An isoleucine sits in a loop of the target, just after two asparagines and just before a glycine, offering a hydrophobic side chain in a polar neighborhood. The target is a thioesterase domain-containing protein from Eggerthellaceae, possibly just one domain of it, and the binder is a helical miniprotein of 64 residues. Every structure and binding outcome here comes from a computer prediction, and none has been measured.

Target sequence: MLDPLVLDFCKSDVADIGGLERSEFICAEEGRFEMRAYPGPDSANNIGTVHGGFLLALADMAGTGVADTYGFQNTTMSLTANFLRPGLVDDEYFEVVGTVVHKGRRSVVSDVEIARPDGKILVKATCTVALFETRIGEA

Starting binder: SVEEKILKILERYRSELSEGLFEAAFLNLKRLARVSEYSDEELEAVIKMVVNTHKIAHALYKND

This is the structural model for those sequences.
């Protein structure tokens, strides 16, 4: 039997993770993808920092974004992230940059960094994306 | 309304939180109130817990 306050804290782990819809595309070139994200109170976890899931979603977007630059339909195979610093809901924005590490026939491996406006790194992630033979724009 | 009660109690802590953290705490408390029914005493305790958690995390980040 859990302490009532502990149980309430557990319930708060089931969260609405908002704010991703405010994100914007910045630029892309072969092997590189940049976007900017705008957190806010609706991106918070139950302790008031930016939710790890919000940051993971950004890392996935940038990883698949890098894969997209090669012109093939694709899907994420794996994503591994190190959360180096907490994000604050008061941070104005995050810069999200994906950079290819290895492009194979069937996969793309990318490094993704998420940084505060002052340049301090919040997340370093590695994303492996499977490439399908189907080109983007084909059935 | 429960939202009005939450806001009234949470206002006591406004000076201890940034504007963003205040709003995040309010959103979290509103979500909790949708799935639980709290007496006034229970609501006070839950709000105090949420505020303390948000303050601790924010203070650690600010010292980075």
């Amino acid at each position: 039997m859990l302490d009532p306050l502990v149980l309430d804290f557990c319930k708060s782990d089931v969260a609405d993770i908002g704010g991703l819809e405010r994100s914007e595309f910045i630029c892309a070139e072969e092997g590189r993808f940049e976007m900017r994200a705008y957190p806010g109170p609706d991106s918070a976890n139950n302790i008031g920092t930016v939710h790890g899931g919000f940051l993971l979603a950004l890392a996935d977007m940038a990883g698949t974004g890098v894969a997209d630059t090669y012109g093939f339909q694709n899907t994420t195979m794996s994503l591994t992230a190190n959360f180096l610093r907490p994000g604050l809901v008061d941070d104005e924005y995050f810069e999200v940059v994906g950079t290819v590490v290895h492009k194979g026939r069937r996969s793309v491996v990318s490094d993704v960094e998420i940084a505060r406006p002052d340049g301090k790194i919040l997340v370093k992630a590695t994303c492996t994306v499977a490439l399908f033979e189907t080109r983007i724009g084909e059935a | 309304s429960v939202e009005e009660k939450i806001l009234k109690i949470l206002e006591r802590y406004r000076s201890e939180l940034s504007e963003g953290l205040f709003e995040a705490a309010f959103l979290n408390l509103k979500r909790l109130a949708r799935v639980s029914e709290y007496s006034d005493e229970e609501l006070e305790a839950v709000i105090k817990m949420v505020v303390n958690t948000h303050k601790i995390a924010h203070a650690l980040y600010k010292n980075d």

The isoleucine is target I47. The binder's third helix lies across it, while the second runs from target P41 toward the target helix carrying D8, F9 and K11. Each step mutates the best design so far and is compared with it.

Binder G20, in the second helix, only grazes target P41, V89 and D90. What does G20->K do?

Predicted affinity rises, and the mutation is kept. K20 rests against target P41 and V89, while binder N28 gains a hydrogen bond to the backbone of target N46 and binder H58 gains one to target D90. A side chain probably helps by filling space and by steadying the helix better than glycine can.

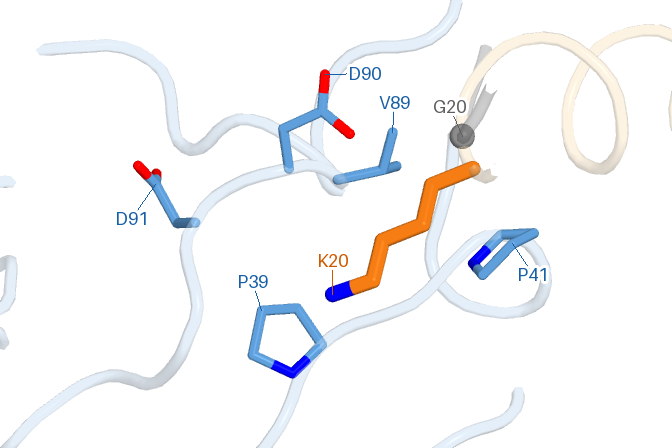
G20->K near target P41, V89 and D90, with the old side chain in gray, the new one in orange and target residues in blue. Throughout, dashed lines are the polar contacts of just the one model drawn; a bond that most other predictions lack is treated as absent in the text.

With binder K20 now touching target P41 and V89, how does K20->H compare?

The model sees little difference, so lysine stays. H20 keeps both contacts and adds a hydrogen bond to the backbone of target V89. An extra bond need not pay, perhaps because its partners must first give up water.

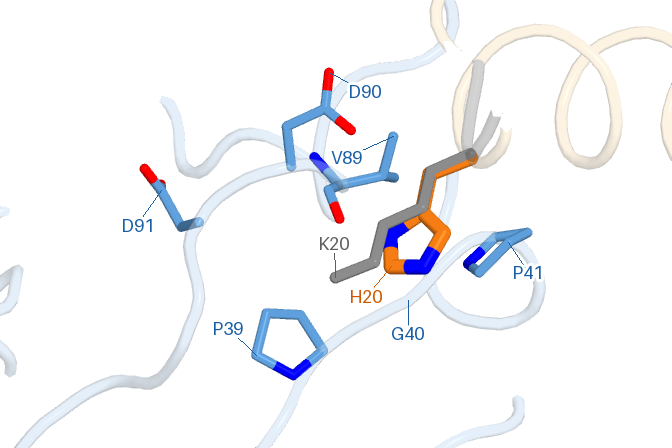
K20->H beside target P41, V89 and D90.

Binder Y61 lies on target T49 and P86, and binder N63 has no lasting contact. What follows from Y61->F + N63->D?

Predicted affinity holds level, and neither mutation is retained. F61 covers the same residues, suggesting that the ring matters more than the hydroxyl. D63 only brushes target K120, so the opposite charges seem to gain little.

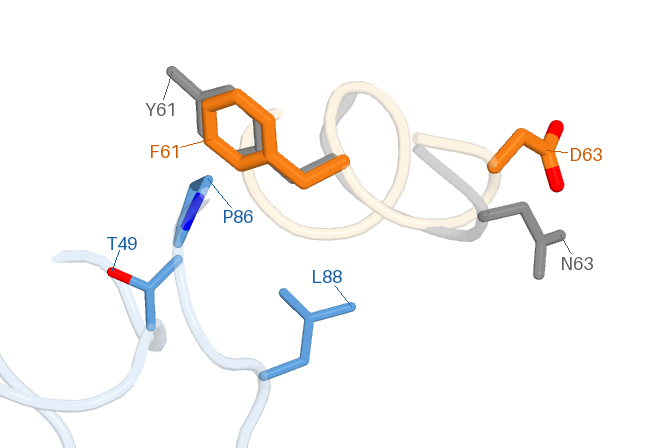
Y61->F + N63->D, with target T49, P86 and L88.

Binder K20 contacts target P41 and V89, and binder V35 contacts target D8 and K11. How does K20->A + V35->I fare?

The modelled interaction is about as strong as before, and the pair is set aside. A20 touches target V89 and D90, and I35 extends its reach to target S12. Unless the two effects cancel, position 20 needs neither lysine's length nor its charge.

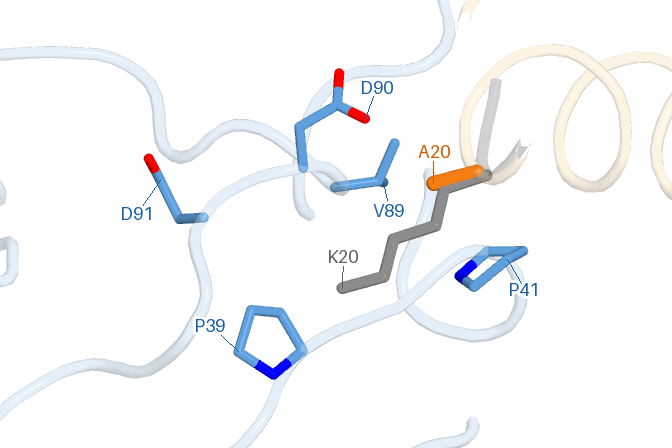
K20->A near target P41, V89 and D90.

In the second helix, binder L27 leans on target P41 and D42, and binder N28 bonds to the backbone of target N46. What about L27->I + N28->Q?

This design is more likely to bind, by the model, and both mutations go forward. I27 touches only target P41, and Q28 lies against target N46 without the backbone bond. Binder R31 now meets target A15 and hydrogen-bonds to the backbone of target D16. The helix may sit better as a whole, but neither mutation can be credited alone.

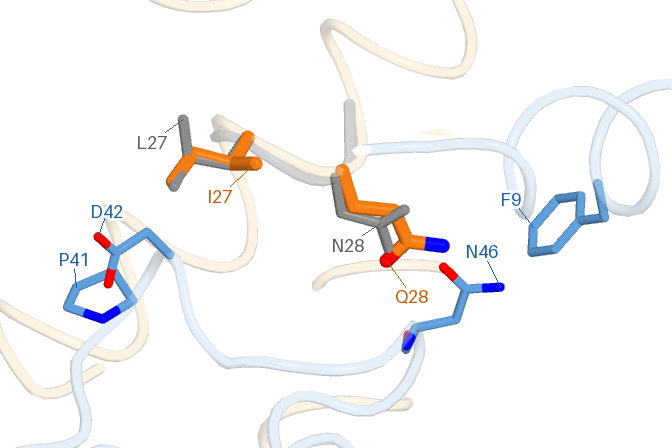
L27->I + N28->Q among target F9, P41, D42 and N46.

Binder E23 touches target P41, binder R31 engages target A15 and D16, and binder Y38, in a loop, hydrogen-bonds to target D8. What is the effect of E23->K + R31->F + Y38->P?

Predicted affinity falls sharply, and the variant is dropped. The model cannot place it reliably, so there are no new contacts to read. Phenylalanine and proline cannot make the side-chain hydrogen bonds of the residues they replace, and proline may also reshape the loop. Any of the three mutations could contribute.

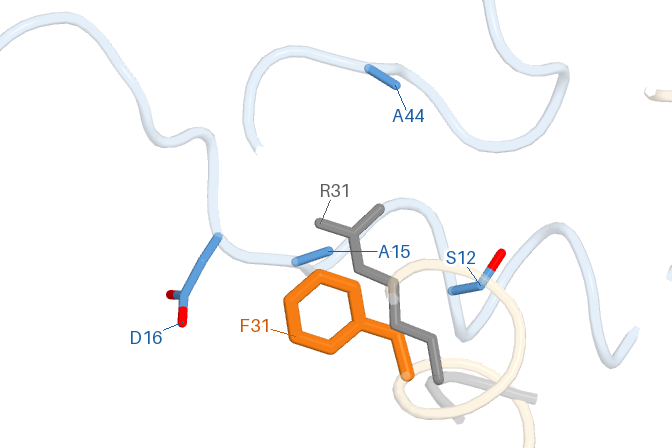
R31->F, with target S12, A15, D16 and A44.

Binder H58, in the third helix, hydrogen-bonds to target D90. What happens with H58->Y?

The modelled interaction gets stronger, and tyrosine joins the best design so far. Y58 preserves the bond to target D90 and also presses against target L88. It likely suits this spot because its ring can cover a leucine while its hydroxyl reaches a neighboring carboxylate.

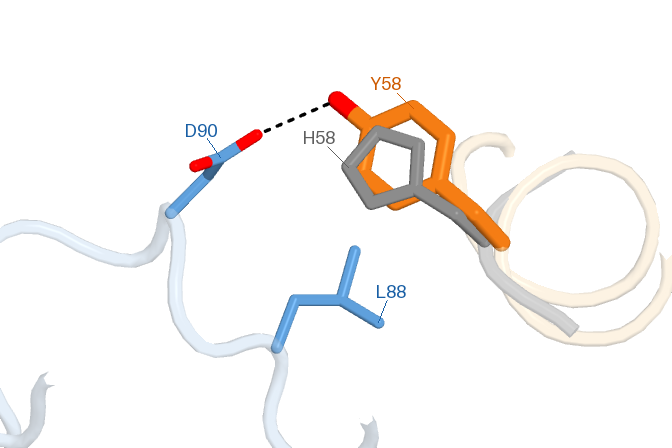
H58->Y next to target L88 and D90.

Binder L32 sits on target D8, F9 and S12, and binder H54 on target I47 and G48. Binder Y61 meets target P86, while binder K62 skims target L88. Where does L32->Q + H54->Q + Y61->M + K62->I lead?

By the model, binding becomes far less likely, and all four are discarded. No trustworthy arrangement of the complex emerges. Putting polar glutamines against target F9 and I47 plausibly weakens two hydrophobic contacts at once, though losing the ring at position 61 could matter too.

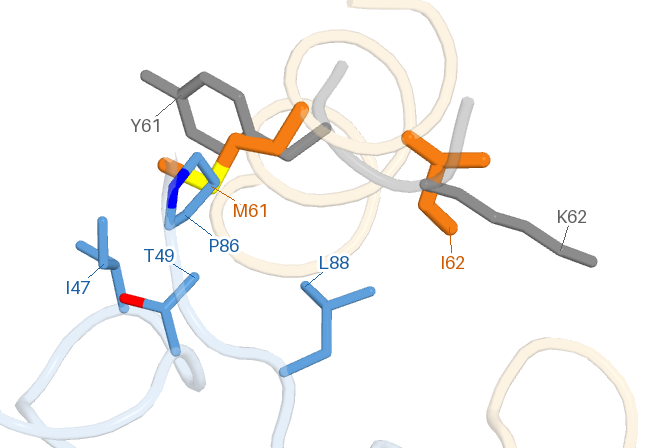
Y61->M + K62->I, with target I47, T49, P86 and L88.

Binder R31 meets target A15 and D16, and binder L32 meets target D8, F9 and S12. Binder T53 and H54 both touch target I47, with H54 also on target G48. How does R31->T + L32->Q + T53->Y + H54->Q turn out?

There is a large fall in predicted affinity, and nothing is kept. Again the binder's placement is uncertain. The two glutamines shared with the previous step are natural suspects, but tyrosine might also crowd target I47, and threonine is much shorter than the arginine that reached target D16.

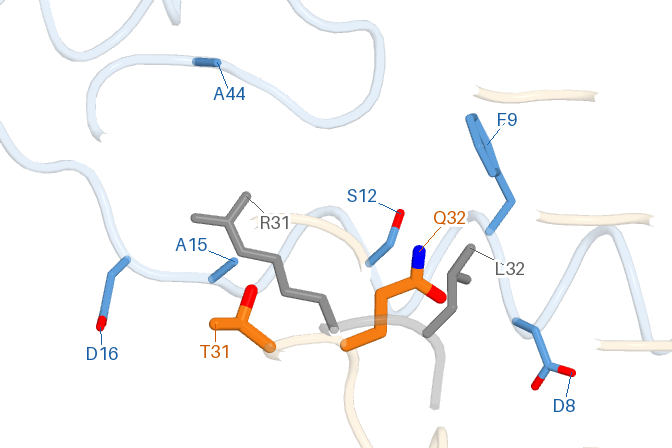
L32->Q + R31->T, with target D8, F9, S12, A15 and D16.

Binder Y61 rests on target P86. What does Y61->F do by itself?

It leaves predicted affinity essentially unchanged, so tyrosine remains in this step. F61 touches target T49 as well as P86. Aromatic rings often stack well on proline, and this isolated swap suggests that the hydroxyl adds little.

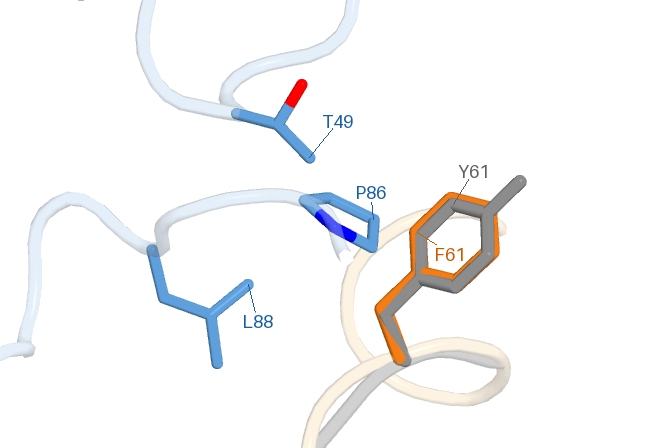
Y61->F beside target T49, P86 and L88.

Binder K20 touches target P41, V89 and D90, and binder Q28 touches target N46. Binder H54 covers target I47 and G48, and binder Y61 covers target P86. What comes of K20->A + Q28->K + H54->F + Y61->F?

The variant is about as likely to bind, by the model, and is not adopted. A20 lets go of target P41, K28 meets target F9 and hydrogen-bonds to target S12 and N46, and both phenylalanines keep the old contacts. Binder Y58 trades its bond to target D90 for one to the backbone of target G48. Gains and losses may balance.

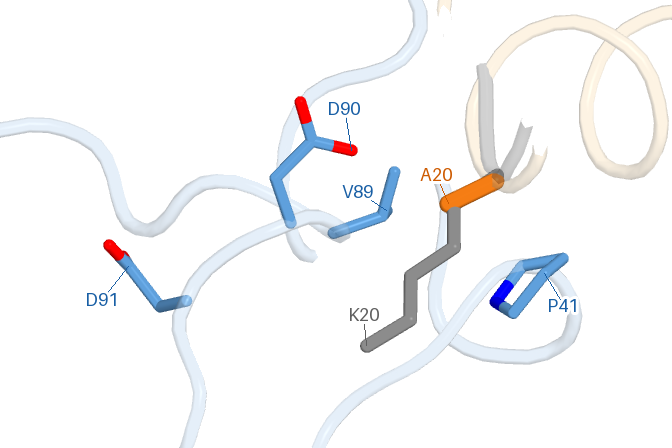
K20->A, with target P41, V89 and D90.

Binder I27 lies on target P41, and binder R31 engages target A15 and D16. Binder V46 and K62 make only glancing contact with target L5 and L88, respectively. What does the model make of I27->Q + R31->L + V46->Y + K62->I?

The modelled interaction gets much weaker, and the set is rejected. Without a dependable structure, the cause stays open. Glutamine is a less hydrophobic partner for target P41, leucine removes a positive charge near target D16, and tyrosine may be too bulky for position 46.

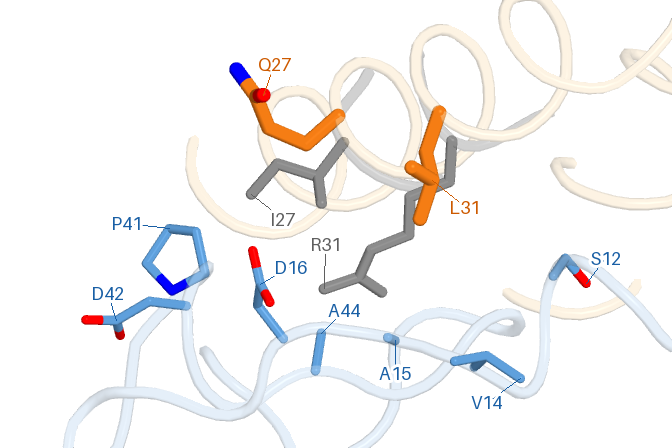
R31->L + I27->Q, with target A15, D16, P41 and D42.

Binder R31 contacts target A15 and D16, and binder M49 contacts target L5 and F9. Binder H54 is on target I47 and G48, and binder Y61 on target P86. How does R31->K + M49->L + H54->F + Y61->F compare?

Predicted affinity rises, and all four are carried forward. K31 keeps target A15 but loses the bond to D16, L49 keeps only target F9, F54 covers target I47 and G48, and F61 meets target T49 and P86. Binder Q28 gains a hydrogen bond to target N46, while binder Y58 again switches from target D90 to G48. Phenylalanine should suit target I47, yet both phenylalanines appeared in an earlier variant that made no headway, so the credit belongs to the combination.

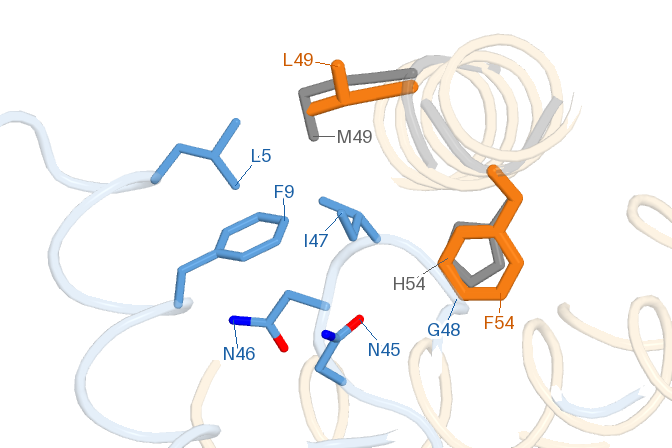
H54->F + M49->L, with target L5, F9, I47 and G48.

Binder S18 hydrogen-bonds to target D90, binder V46 hardly reaches target L5, and the backbone of binder D64 bonds to target K120. What results from S18->N + V46->L + D64->T?

The model finds binding more likely, making this the best design so far. N18 keeps the bond to target D90, and binder Y58 regains its own. L46 takes over contact with target F9 from binder L49, and the backbone of T64 bonds to both target R116 and K120. Leucine's longer reach and the extra hydrogen bonds may each help, but their shares cannot be separated.

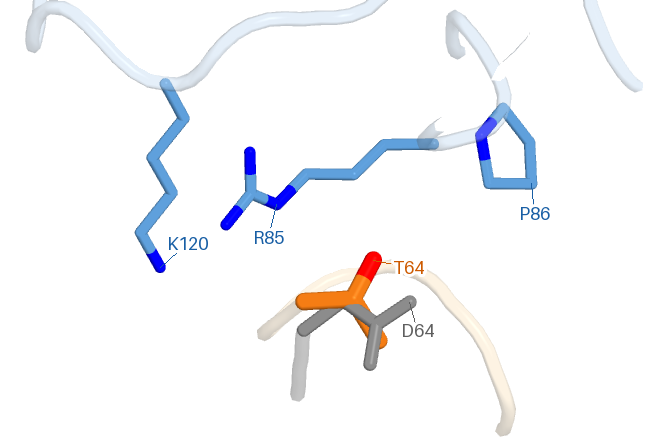
D64->T near target R85, P86 and K120.

Binder A24 nestles against target P41, and binder V35 against target D8 and K11. What is the outcome of A24->V + V35->S?

Predicted affinity falls steeply, and both are dropped. V24 touches target A44 and V89 as well as P41, but S35 has no stable contact, and binder I27 loses target D42. The branched valine may wedge the helix away, or serine may be too small and polar to replace the lost packing.

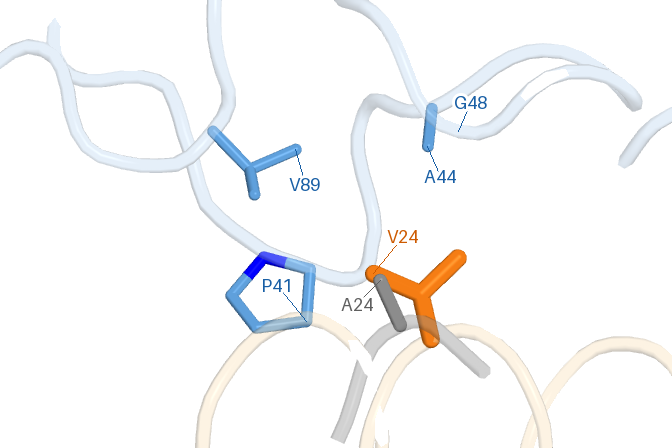
A24->V among target P41, A44, G48 and V89.

Binder K31 touches target A15, and binder L32 touches target D8, F9 and S12. What does K31->E + L32->H bring?

The variant is far less likely to bind, by the model, and is not kept. It has no convincing position on the target. Glutamate could be repelled by target D16, and histidine is more polar than leucine beside target F9. Earlier variants fit both ideas without isolating either.

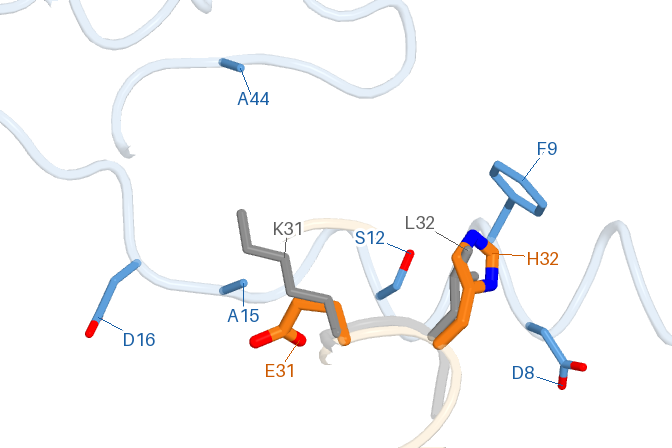
L32->H + K31->E laid onto the earlier design's pose, with target D8, F9, S12, A15 and D16.

The best design overall is the one completed by S18->N + V46->L + D64->T. Its predicted affinity is far above the starting binder's, and the model is confident in its interface.

Final binder: SVEEKILKILERYRSELNEKLFEAAFIQLKKLARVSEYSDEELEALIKLVVNTFKIAYALFKNT

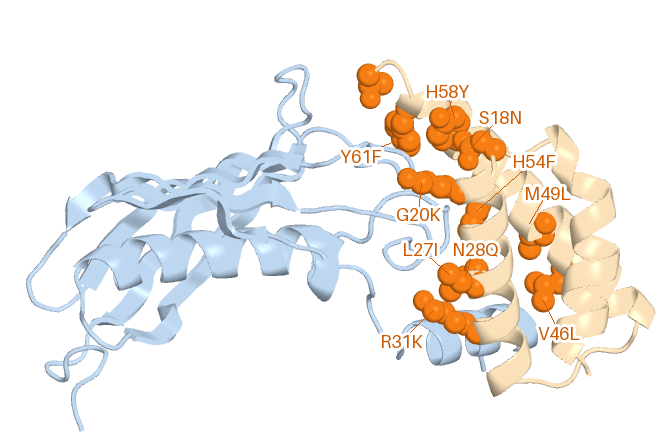
The final complex, with the target in pale blue, the binder in pale orange and the side chains that differ from the start as orange spheres.

The predictions favor a binder that covers this target's hydrophobic residues and offers hydrogen bonds around them. In the third helix, that means T53, F54 and A57 around target I47, either tyrosine or phenylalanine at 61 on target P86, and tyrosine at 58 spanning target L88 and D90. Binder L32 and L46 cover target F9.

Along the second helix, the favored design has a side chain at 20 near target V89, where lysine, histidine and alanine all appear workable. It sets a small residue at 24 and a hydrophobic one at 27 against target P41, and valine or isoleucine at 35 against target D8 and K11. Position 31 carries lysine or arginine near target A15 and D16. Binder N18 hydrogen-bonds to target D90, binder Q28 to target N46, and binder S36 and Y38 to target D8.

The predictions argue against polar replacements at 32, losing the positive charge at 31, glutamine at 54, and enlarging 24 while shrinking 35. Each of these was tried only among other mutations, so the warnings are less certain than the isolated gains from lysine at 20 and tyrosine at 58.